# An antibody Fv against DNA-directed RNA polymerase subunit omega

The target was DNA-directed RNA polymerase subunit omega from Pseudomonadota.

Target sequence: MARITVDDCLKMIPNRFDMTMAATARARQIAIGSTPMVDAARDKPTVIALRELAKGKVGLEILNTIR

Starting Fv, with its heavy chain (HC) and light chain (LC) each numbered sequentially: VH: EVQLVQSGAEVKKPGSSVKVSCKASGYTFNYNYISWVRQAPGQGLEWMGVIFPSYGTTNYAQKFQGRVTITADESTSTAYMELSSLRSEDTAVYYCARAPFGGYHDLKYWGQGTLVTVSS VL: NFMLTQPHSVSESPGKTVTISCTRSSGSISNDDVQWYQQRPGSAPTTVIYEGNKRPSGVPDRFSGSIDSSSNSASLTISGLKTEDEADYYCQSLDYSNRELVFGGGTKLTVL

The predicted pose of the binder on its target:
């Protein structure tokens, strides 16, 4: 399994603040019980969320799911 | 419901340009990538590029670098794909498409397609 | 920078099973990275399999997807073939390094 870098995530969301907001929102969803879109691989929800962002599975639209 | 509605068919001469529009509805336009995919008659699907409307950032397939320009107008929720220096090989149906969840990994929603014919 | 290779055409009789392959030329194929699209004449593509083996709502369960790491390929399997399954089928993955979508060349399925 390749290591996830900040640069990999920034290629998908090219703003560190927005990228962190999306990752945090998605990690919260996973922690509450949402199904991961990647193999969980015993990773914590924050790592799973970053892997999802880096793979183009989720983006900024995730911020609208909290309303 | 998510809808992507494209502009109508066009007939163009070699050397000219074409600009195809894709009007989006039913979702937050600014937070979603829009990809453009073309298909020549009897041929396969070919990804051309993508835009993220909120930042205006684009990524183009190497084959189209220098000829394609993808733009978005947030006020009208419309994406545009412009292809310049047209050749007969550019005759194709051009689609806009998007992935769910603000990604662009899997193209769940597709426009109806726009036929562009390049003939002398 | 990889290609996805599909057979140009496949054919099979109604009621039988067909498998369409999609082989990745370089780098490992991943079990959550492959989409399959069906395209009927005159229509836009529609998703029949996403993330290797997941089926969208409304797609019959006779459509299935799988990954074979040893051959570095994905497969779309359609069982209980119906004449309405006659279409072109494309596999697709994201090239993470270049952030480009890659499509296979397409497979024309004929149901005889």
């Amino acid at each position: 399994m390749a290591r996830i870098t900040v640069d990999d995530c920034l290629k998908m969301i090219p703003n560190r603040f927005d990228m962190t907001m999306a990752a945090t929102a998605r990690a919260r969803q996973i922690a509450i019980g949402s199904t991961p879109m990647v193999d969980a691989a015993r990773d914590k929800p924050t790592v799973i969320a970053l892997r999802e962002l880096a793979k183009g599975k989720v983006g900024l639209e995730i911020l609208n799911t909290i309303r | 419901e998510v809808q992507l509605v494209q502009s109508g068919a066009e007939v163009k001469k070699p050397g000219s340009s074409v600009k195809v529009s894709c009007k989006a509805s039913g979702y937050t336009f600014n937070y979603n990538y829009i990809s453009w995919v073309r298909q020549a008659p009897g041929q396969g699907l070919e990804w051309m590029g993508v835009i993220f409307p909120s930042y205006g950032t684009t990524n183009y397939a190497q084959k189209f670098q220098g000829r394609v320009t993808i733009t978005a107008d947030e006020s009208t929720s419309t994406a545009y794909m412009e292809l310049s220096s047209l050749r007969s090989e550019d005759t194709a149906v051009y689609y806009c498409a998007r992935a769910p969840f603000g990604g662009y990994h899997d193209l769940k929603y597709w426009g109806q397609g726009t036929l562009v014919t390049v003939s002398s | 920078n990889f290609m996805l290779t599909q057979p140009h055409s496949v054919s099979e009789s109604p009621g039988k099973t067909v498998t369409i392959s999609c082989t990745r030329s370089s780098g490992s194929i991943s079990n959550d990275d492959v989409q399959w699209y069906q395209q009927r004449p005159g229509s836009a593509p529609t998703t029949v399999i996403y993330e290797g083996n997941k089926r969208p709502s409304g797609v019959p369960d006779r459509f299935s997807g799988s990954i074979d790491s040893s051959s570095n390929s994905a497969s779309l399997t359609i069982s209980g073939l119906k004449t309405e399954d006659e279409a072109d089928y494309y596999c697709q993955s994201l090239d993470y390094s270049n952030r480009e979508l890659v499509f296979g060349g397409g497979t024309k399925l004929t149901v005889l």

All structures and binding effects described here were computed, and none was measured.

## 1. HC G103Y

The first candidate put tyrosine at HC G103, a CDR-H3 glycine that only grazed target G56, K57, V58 and G59. In simulations of the complex, it was predicted to bind less favorably than its parent, the starting design, which was retained. No reliable pose emerged, though one possibility is that the ring did not fit so close to the target backbone.

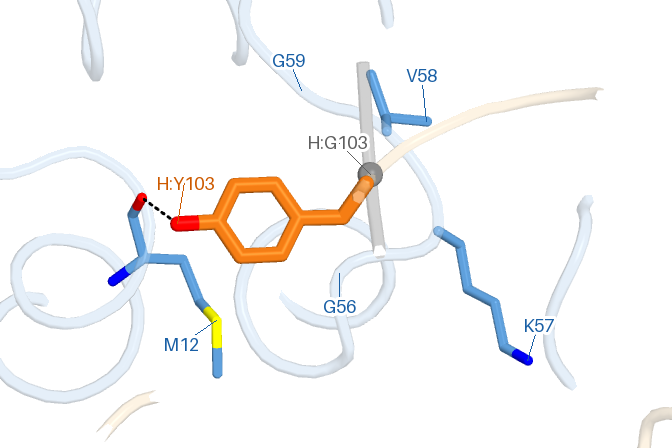
HC G103Y beside target M12 and G56 to G59, with the old side chain in gray, the new one in orange and target residues in blue. Each close-up shows one of several predicted models, with close polar atoms joined by dashes; the discussion ignores those that don't recur across predictions.

## 2. HC F101D

HC F101 in CDR-H3 packed against target M37 and V58, while its backbone hydrogen-bonded to G59 and E61. Replacing it with aspartate loosened the predicted grip on the target, and the parent stayed. The variant could not be placed with confidence. A small, charged side chain was probably a poor partner for those hydrophobic residues.

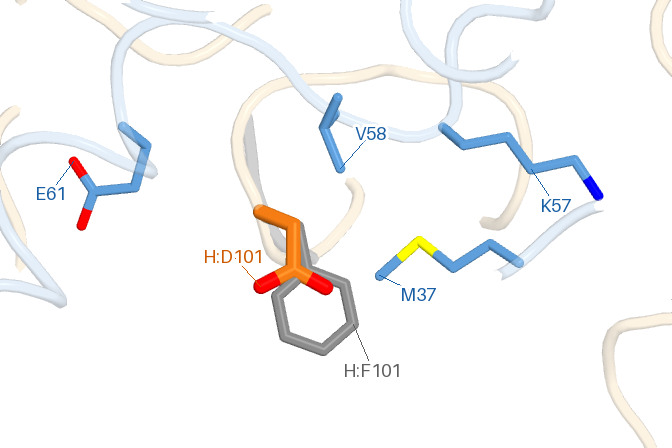
HC F101D with target M37, K57, V58 and E61.

## 3. LC L94F

LC L94 in CDR-L3, which brushed target M12 and K55, became phenylalanine. The predicted effect on affinity was strongly beneficial, and this candidate became the parent.

The new ring made only glancing contact with target K55. Elsewhere, HC F101 gained packing against target I62, while LC R99 lost its hydrogen bond to the target K11 backbone and sat near that lysine's like charge. These changes do not readily explain so large a gain, although the ring may have helped settle the neighboring loops.

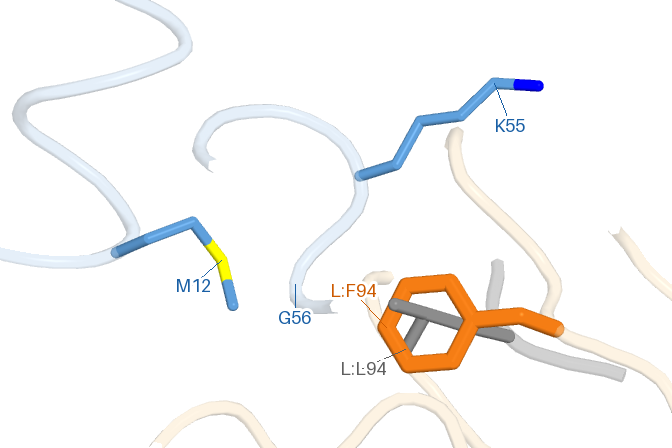
LC L94F with target M12, K55 and G56.

## 4. HC H105Q

HC H105 in CDR-H3 lay against target G56 and K57 and shared a backbone hydrogen bond with G56. With glutamine there, the modelled interaction was weakened, so histidine was kept. Glutamine bonded to the target K55 backbone instead, and HC F101 lost its packing on target I62. Histidine's compact ring may have fitted this loop better than a flexible amide.

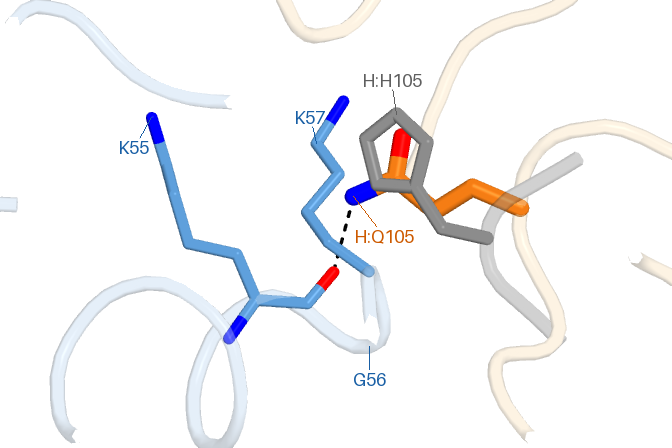
HC H105Q with target K55, G56 and K57.

## 5. HC Y31N

Asparagine replaced HC Y31, a CDR-H1 residue that in this parent rested on target L60, E61, L63 and N64. The substitution appeared to leave predicted affinity far lower and was dropped. There was no trustworthy pose to inspect, but a short polar side chain presumably could not cover this helical surface as tyrosine had.

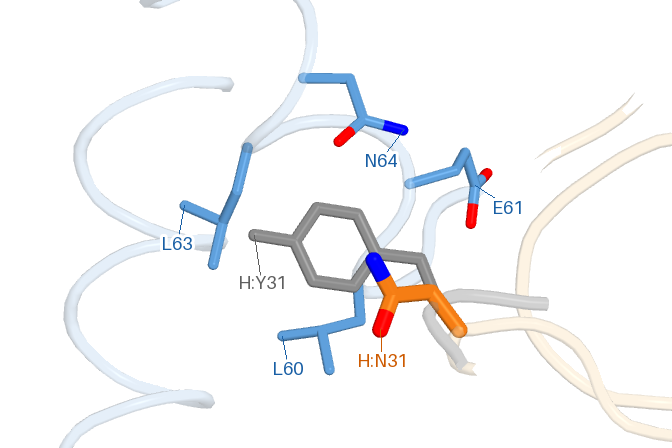
HC Y31N with target L60, E61, L63 and N64.

## 6. HC Y55Q and HC G103D

This candidate combined HC Y55Q in CDR-H2 with HC G103D. The tyrosine had packed against target P14 and N15 and hydrogen-bonded to D18, while the glycine skimmed target G56 to G59. In simulations, the variant was predicted to bind far less favorably than the parent, and neither substitution was kept. The pose was uncertain. Lost aromatic packing and a charge in a tight space were both plausible causes, and their effects could not be separated.

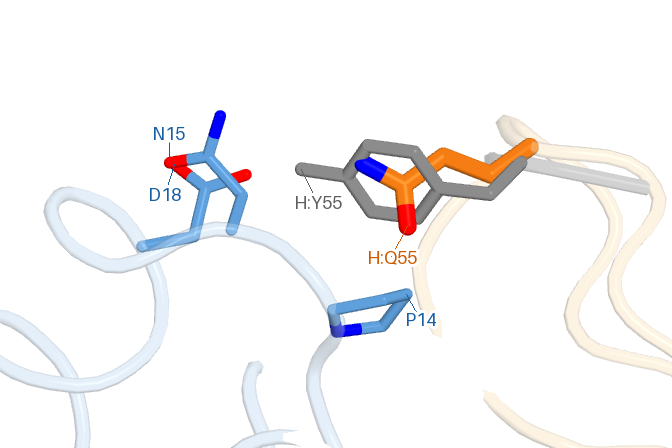
HC Y55Q, laid onto the parent's pose, with target P14, N15 and D18.

## 7. HC Y31L and LC D32M

HC Y31, on the target's L60 to N64 patch, became leucine, and LC D32 in CDR-L1 became methionine. The aspartate had touched target V38, formed a salt bridge with K55 and hydrogen-bonded through its backbone to K57. Grafting both onto the parent greatly loosened its predicted grip, and both were discarded. No dependable pose was obtained. Losing the ring, the salt bridge or both could have been responsible.

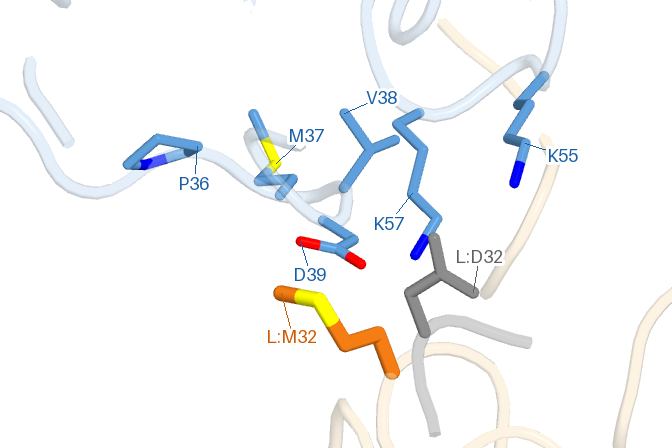
LC D32M with target P36 to D39, K55 and K57.

## 8. HC G103F

Phenylalanine was placed at HC G103, in light contact with target G56 to G59. The computed effect on affinity was severely detrimental, and the parent stood. As with tyrosine, the complex could not be modelled confidently. That both rings fared poorly suggested a problem with bulk, or with losing the backbone conformations that glycine allows.

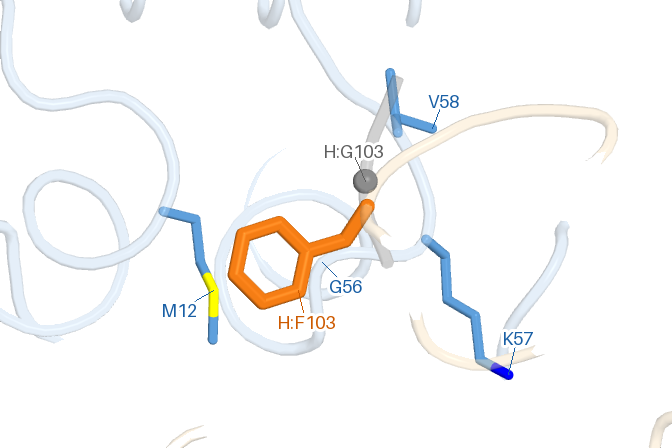
HC G103F with target M12, G56, K57 and V58.

## 9. HC Y31V

HC Y31, spanning target L60, E61, L63 and N64, was changed to valine. The predicted interaction was greatly weakened, so tyrosine remained. Valine reached only target L60 and E61. Packing was also lost between HC Y33 and target M12, HC F52 and target P14, and HC F101 and target I62. Hydrophobicity alone seemed insufficient here, and tyrosine's reach may have helped seat the other HC loops.

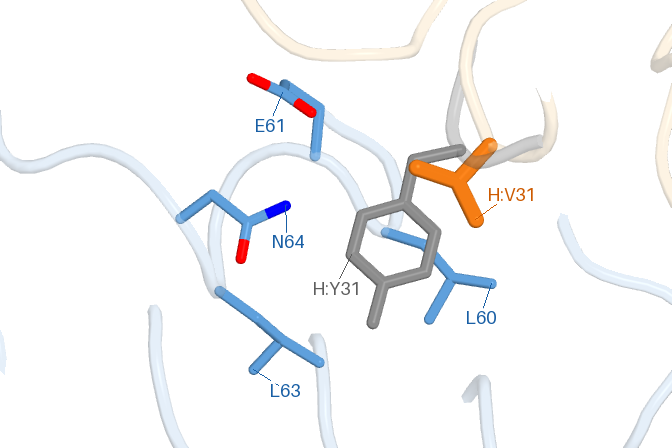
HC Y31V with target L60, E61, L63 and N64.

## 10. HC F52N

HC F52 in CDR-H2, which leaned on target P14, was replaced by asparagine. Predicted affinity came out higher, and this candidate became the parent, carrying LC L94F with it.

The asparagine hydrogen-bonded to the backbone of target M12. HC Y31 also gained a backbone hydrogen bond with target E61, and HC Y55 picked up packing on target I13. A small amide probably suited the exposed backbone here and let its neighbors approach more closely.

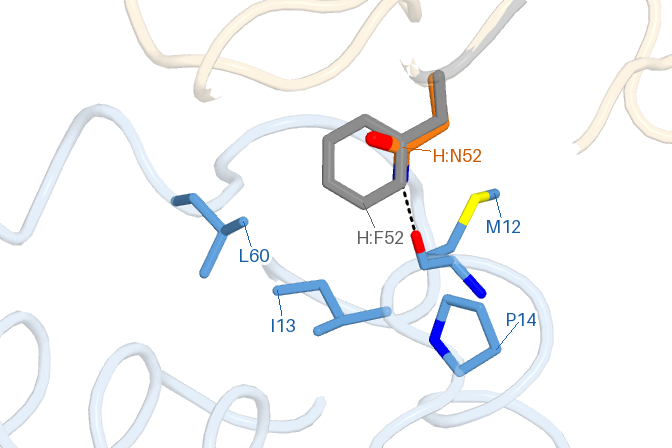
HC F52N with target M12, I13, P14 and L60.

## 11. HC S54K and LC Y96F

HC S54 in CDR-H2, which scarcely reached target L60, became lysine, while LC Y96 in CDR-L3, which packed against target K55, became phenylalanine. In simulations, the candidate was predicted to bind more favorably than the parent and took its place.

HC K54 formed a salt bridge with target D18, and LC F96 lay against target I4, D8 and A54. LC F94 now packed against target K55, which lost its salt bridge to LC D33. The new charge pair and the relocated ring were both plausible contributors, but neither substitution was tested alone.

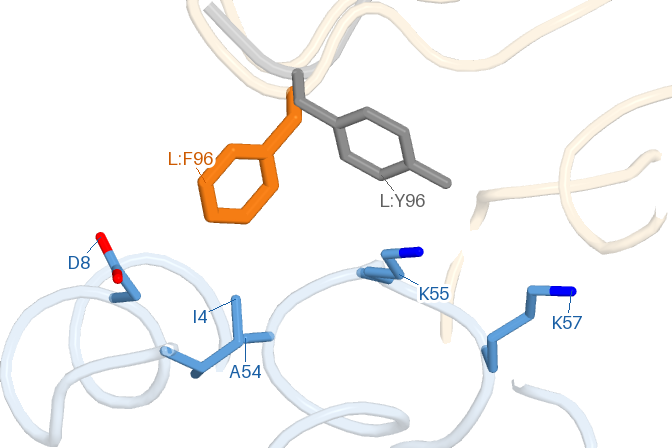
LC Y96F with target I4, D8, A54, K55 and K57.

## 12. LC F96L

The newly installed LC F96, resting on target I4, D8 and A54, was changed to leucine. This left the predicted grip about unchanged, and the parent kept phenylalanine. Leucine packed against target K55 instead, and LC R99 lost its salt bridge to target D8 and its hydrogen bond to the A54 backbone. The position seemed to accept either packing arrangement, so an aromatic ring was probably not essential.

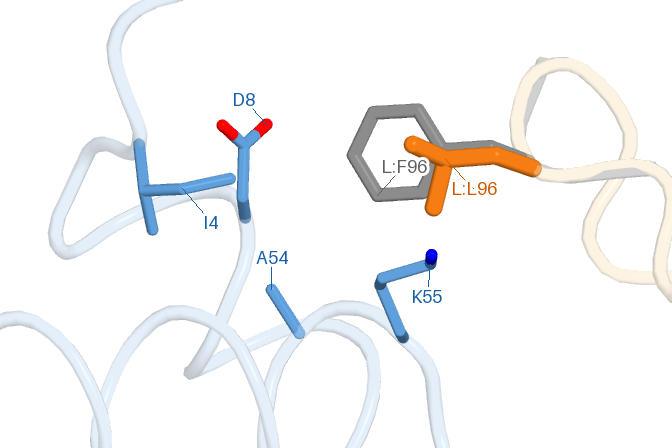
LC F96L with target I4, D8, A54 and K55.

## 13. LC E51V

Valine replaced LC E51 in CDR-L2, which touched target M37 and formed a salt bridge with K57. Essentially no effect on affinity was predicted, and the parent was retained. Valine still packed against target M37, while LC D32 took up a salt bridge with target K57. That nearby acid may have compensated for the missing glutamate.

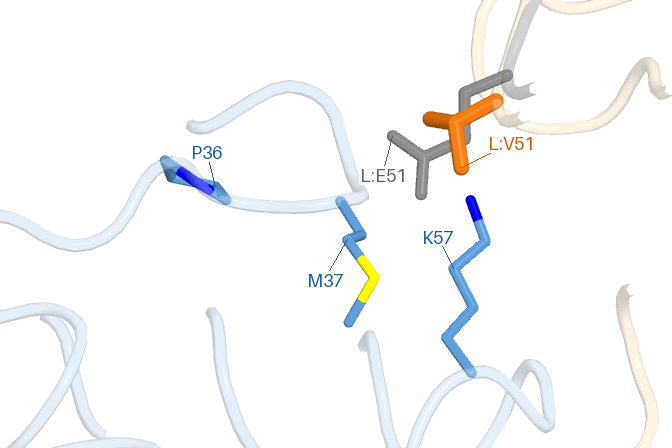
LC E51V with target P36, M37 and K57.

## 14. HC H105Y

HC H105, still packed against target G56 and K57 and backbone-bonded to G56, became tyrosine. In this variant the computed interaction was weakened, and histidine stayed.

Tyrosine kept the same contacts. LC D33 regained its salt bridge with target K55, and LC R99 lost its hydrogen bond to the target A54 backbone. The contacts offered no clear explanation, though the glutamine and tyrosine results together suggested a preference for histidine's size and shape.

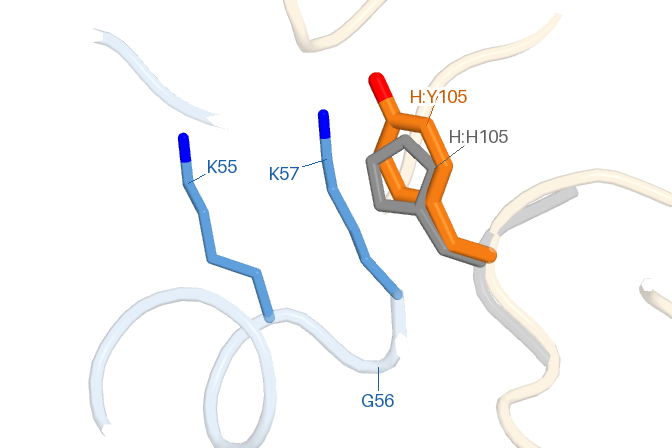
HC H105Y with target K55, G56 and K57.

## 15. HC Y31N

HC Y31N was tried again, now in a parent whose tyrosine both covered target L60, E61, L63 and N64 and shared a backbone hydrogen bond with E61. It appeared to leave predicted affinity lower and was not adopted. Asparagine kept the backbone bond and the packing on target L60 and E61 but, like valine, missed L63 and N64. The penalty was milder than in candidate 5, yet again pointed to the value of tyrosine's reach.

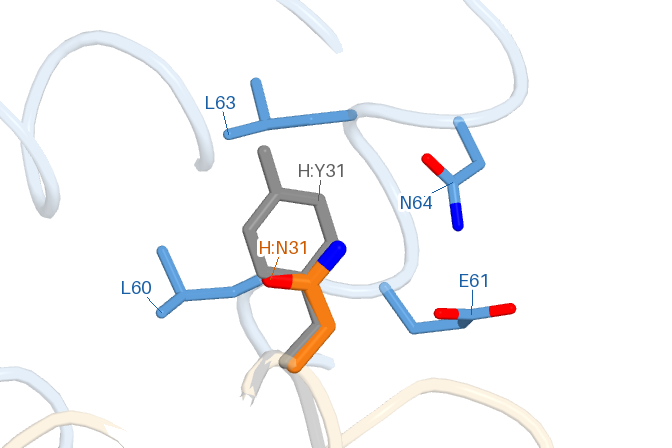
HC Y31N with target L60, E61, L63 and N64.

## 16. HC G103L

Leucine was substituted for HC G103, which still just skirted target G56 to G59. In simulations, this candidate was predicted to bind far less favorably than the parent and was set aside.

Leucine packed against target M12 and made a backbone hydrogen bond with G56, and several other HC residues gained contacts. However, HC N32 lost its hydrogen bond and packing with target E61, and HC F101 came off target V58. Taken with the other substitutions here, this suggested that a side chain disturbed the seating of the loops more than new contacts could repay.

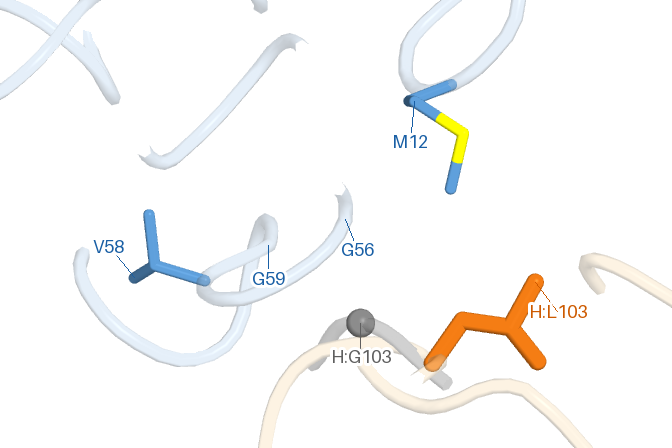
HC G103L with target M12, G56, V58 and G59.

## 17. LC R99V

LC R99 in CDR-L3 formed a salt bridge with target D8, hydrogen-bonded to the A54 backbone and packed against K11 despite their like charges. Putting valine there greatly loosened the predicted grip, so arginine was kept.

Valine made no stable contact with the target, and gains at HC Y33, G102 and H105 did not make up for it. Arginine's length probably mattered, and not just its polar tip, since candidate 12 had lost the bonds to target D8 and A54 at little cost.

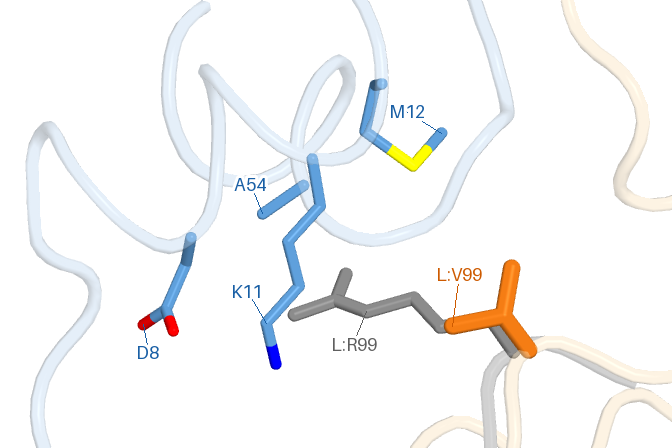
LC R99V with target D8, K11, M12 and A54.

## The best design

Candidate 11 was the best overall, and was predicted to bind far more favorably than the starting Fv. It carried HC F52N, HC S54K, LC L94F and LC Y96F, and its interface was modelled with confidence.

Final sequences: VH: EVQLVQSGAEVKKPGSSVKVSCKASGYTFNYNYISWVRQAPGQGLEWMGVINPKYGTTNYAQKFQGRVTITADESTSTAYMELSSLRSEDTAVYYCARAPFGGYHDLKYWGQGTLVTVSS VL: NFMLTQPHSVSESPGKTVTISCTRSSGSISNDDVQWYQQRPGSAPTTVIYEGNKRPSGVPDRFSGSIDSSSNSASLTISGLKTEDEADYYCQSFDFSNRELVFGGGTKLTVL

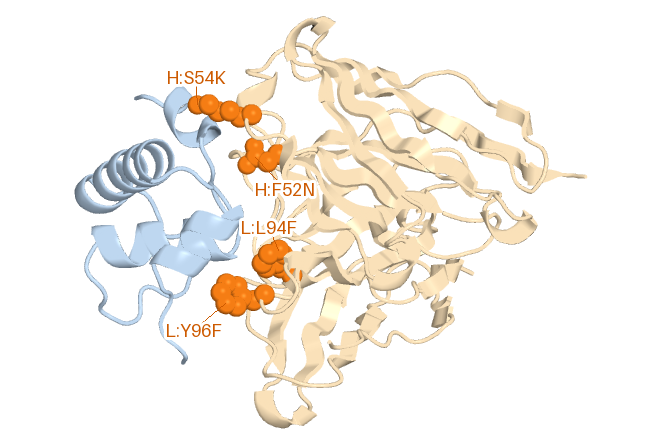
The whole final complex, with the target in pale blue, the binder in pale orange and the side chains that differ from the start as orange spheres.

## What this target wants from a binder

The predictions favored aromatic side chains on two largely hydrophobic patches: tyrosine at HC 31 across target L60, E61, L63 and N64, and phenylalanine at HC 101 against target M37, V58 and I62. They also favored a CDR-H3 that could hydrogen-bond along the backbone of target G56 to G59, with glycine at HC 103 and histidine at HC 105.

Around target M12 to D18, the preferred arrangement had a small hydrogen-bonding asparagine at HC 52, with HC K54 and Y55 both engaging target D18, although those two were never varied alone. In the LC, the predictions strongly favored phenylalanine over leucine at 94 and a long, charged arginine at 99. LC D32 offered an acid to target K55, but it too was changed only as part of a pair. LC 51 tolerated valine, and LC 96 tolerated leucine.

The predictions argued against adding a side chain at HC 103, shortening HC 31 or LC 99, putting an acid at HC 101, and exchanging HC H105 for glutamine or tyrosine. New contacts at a substituted residue did not guarantee better predicted binding, so each substitution was best judged by its effect on the whole interface.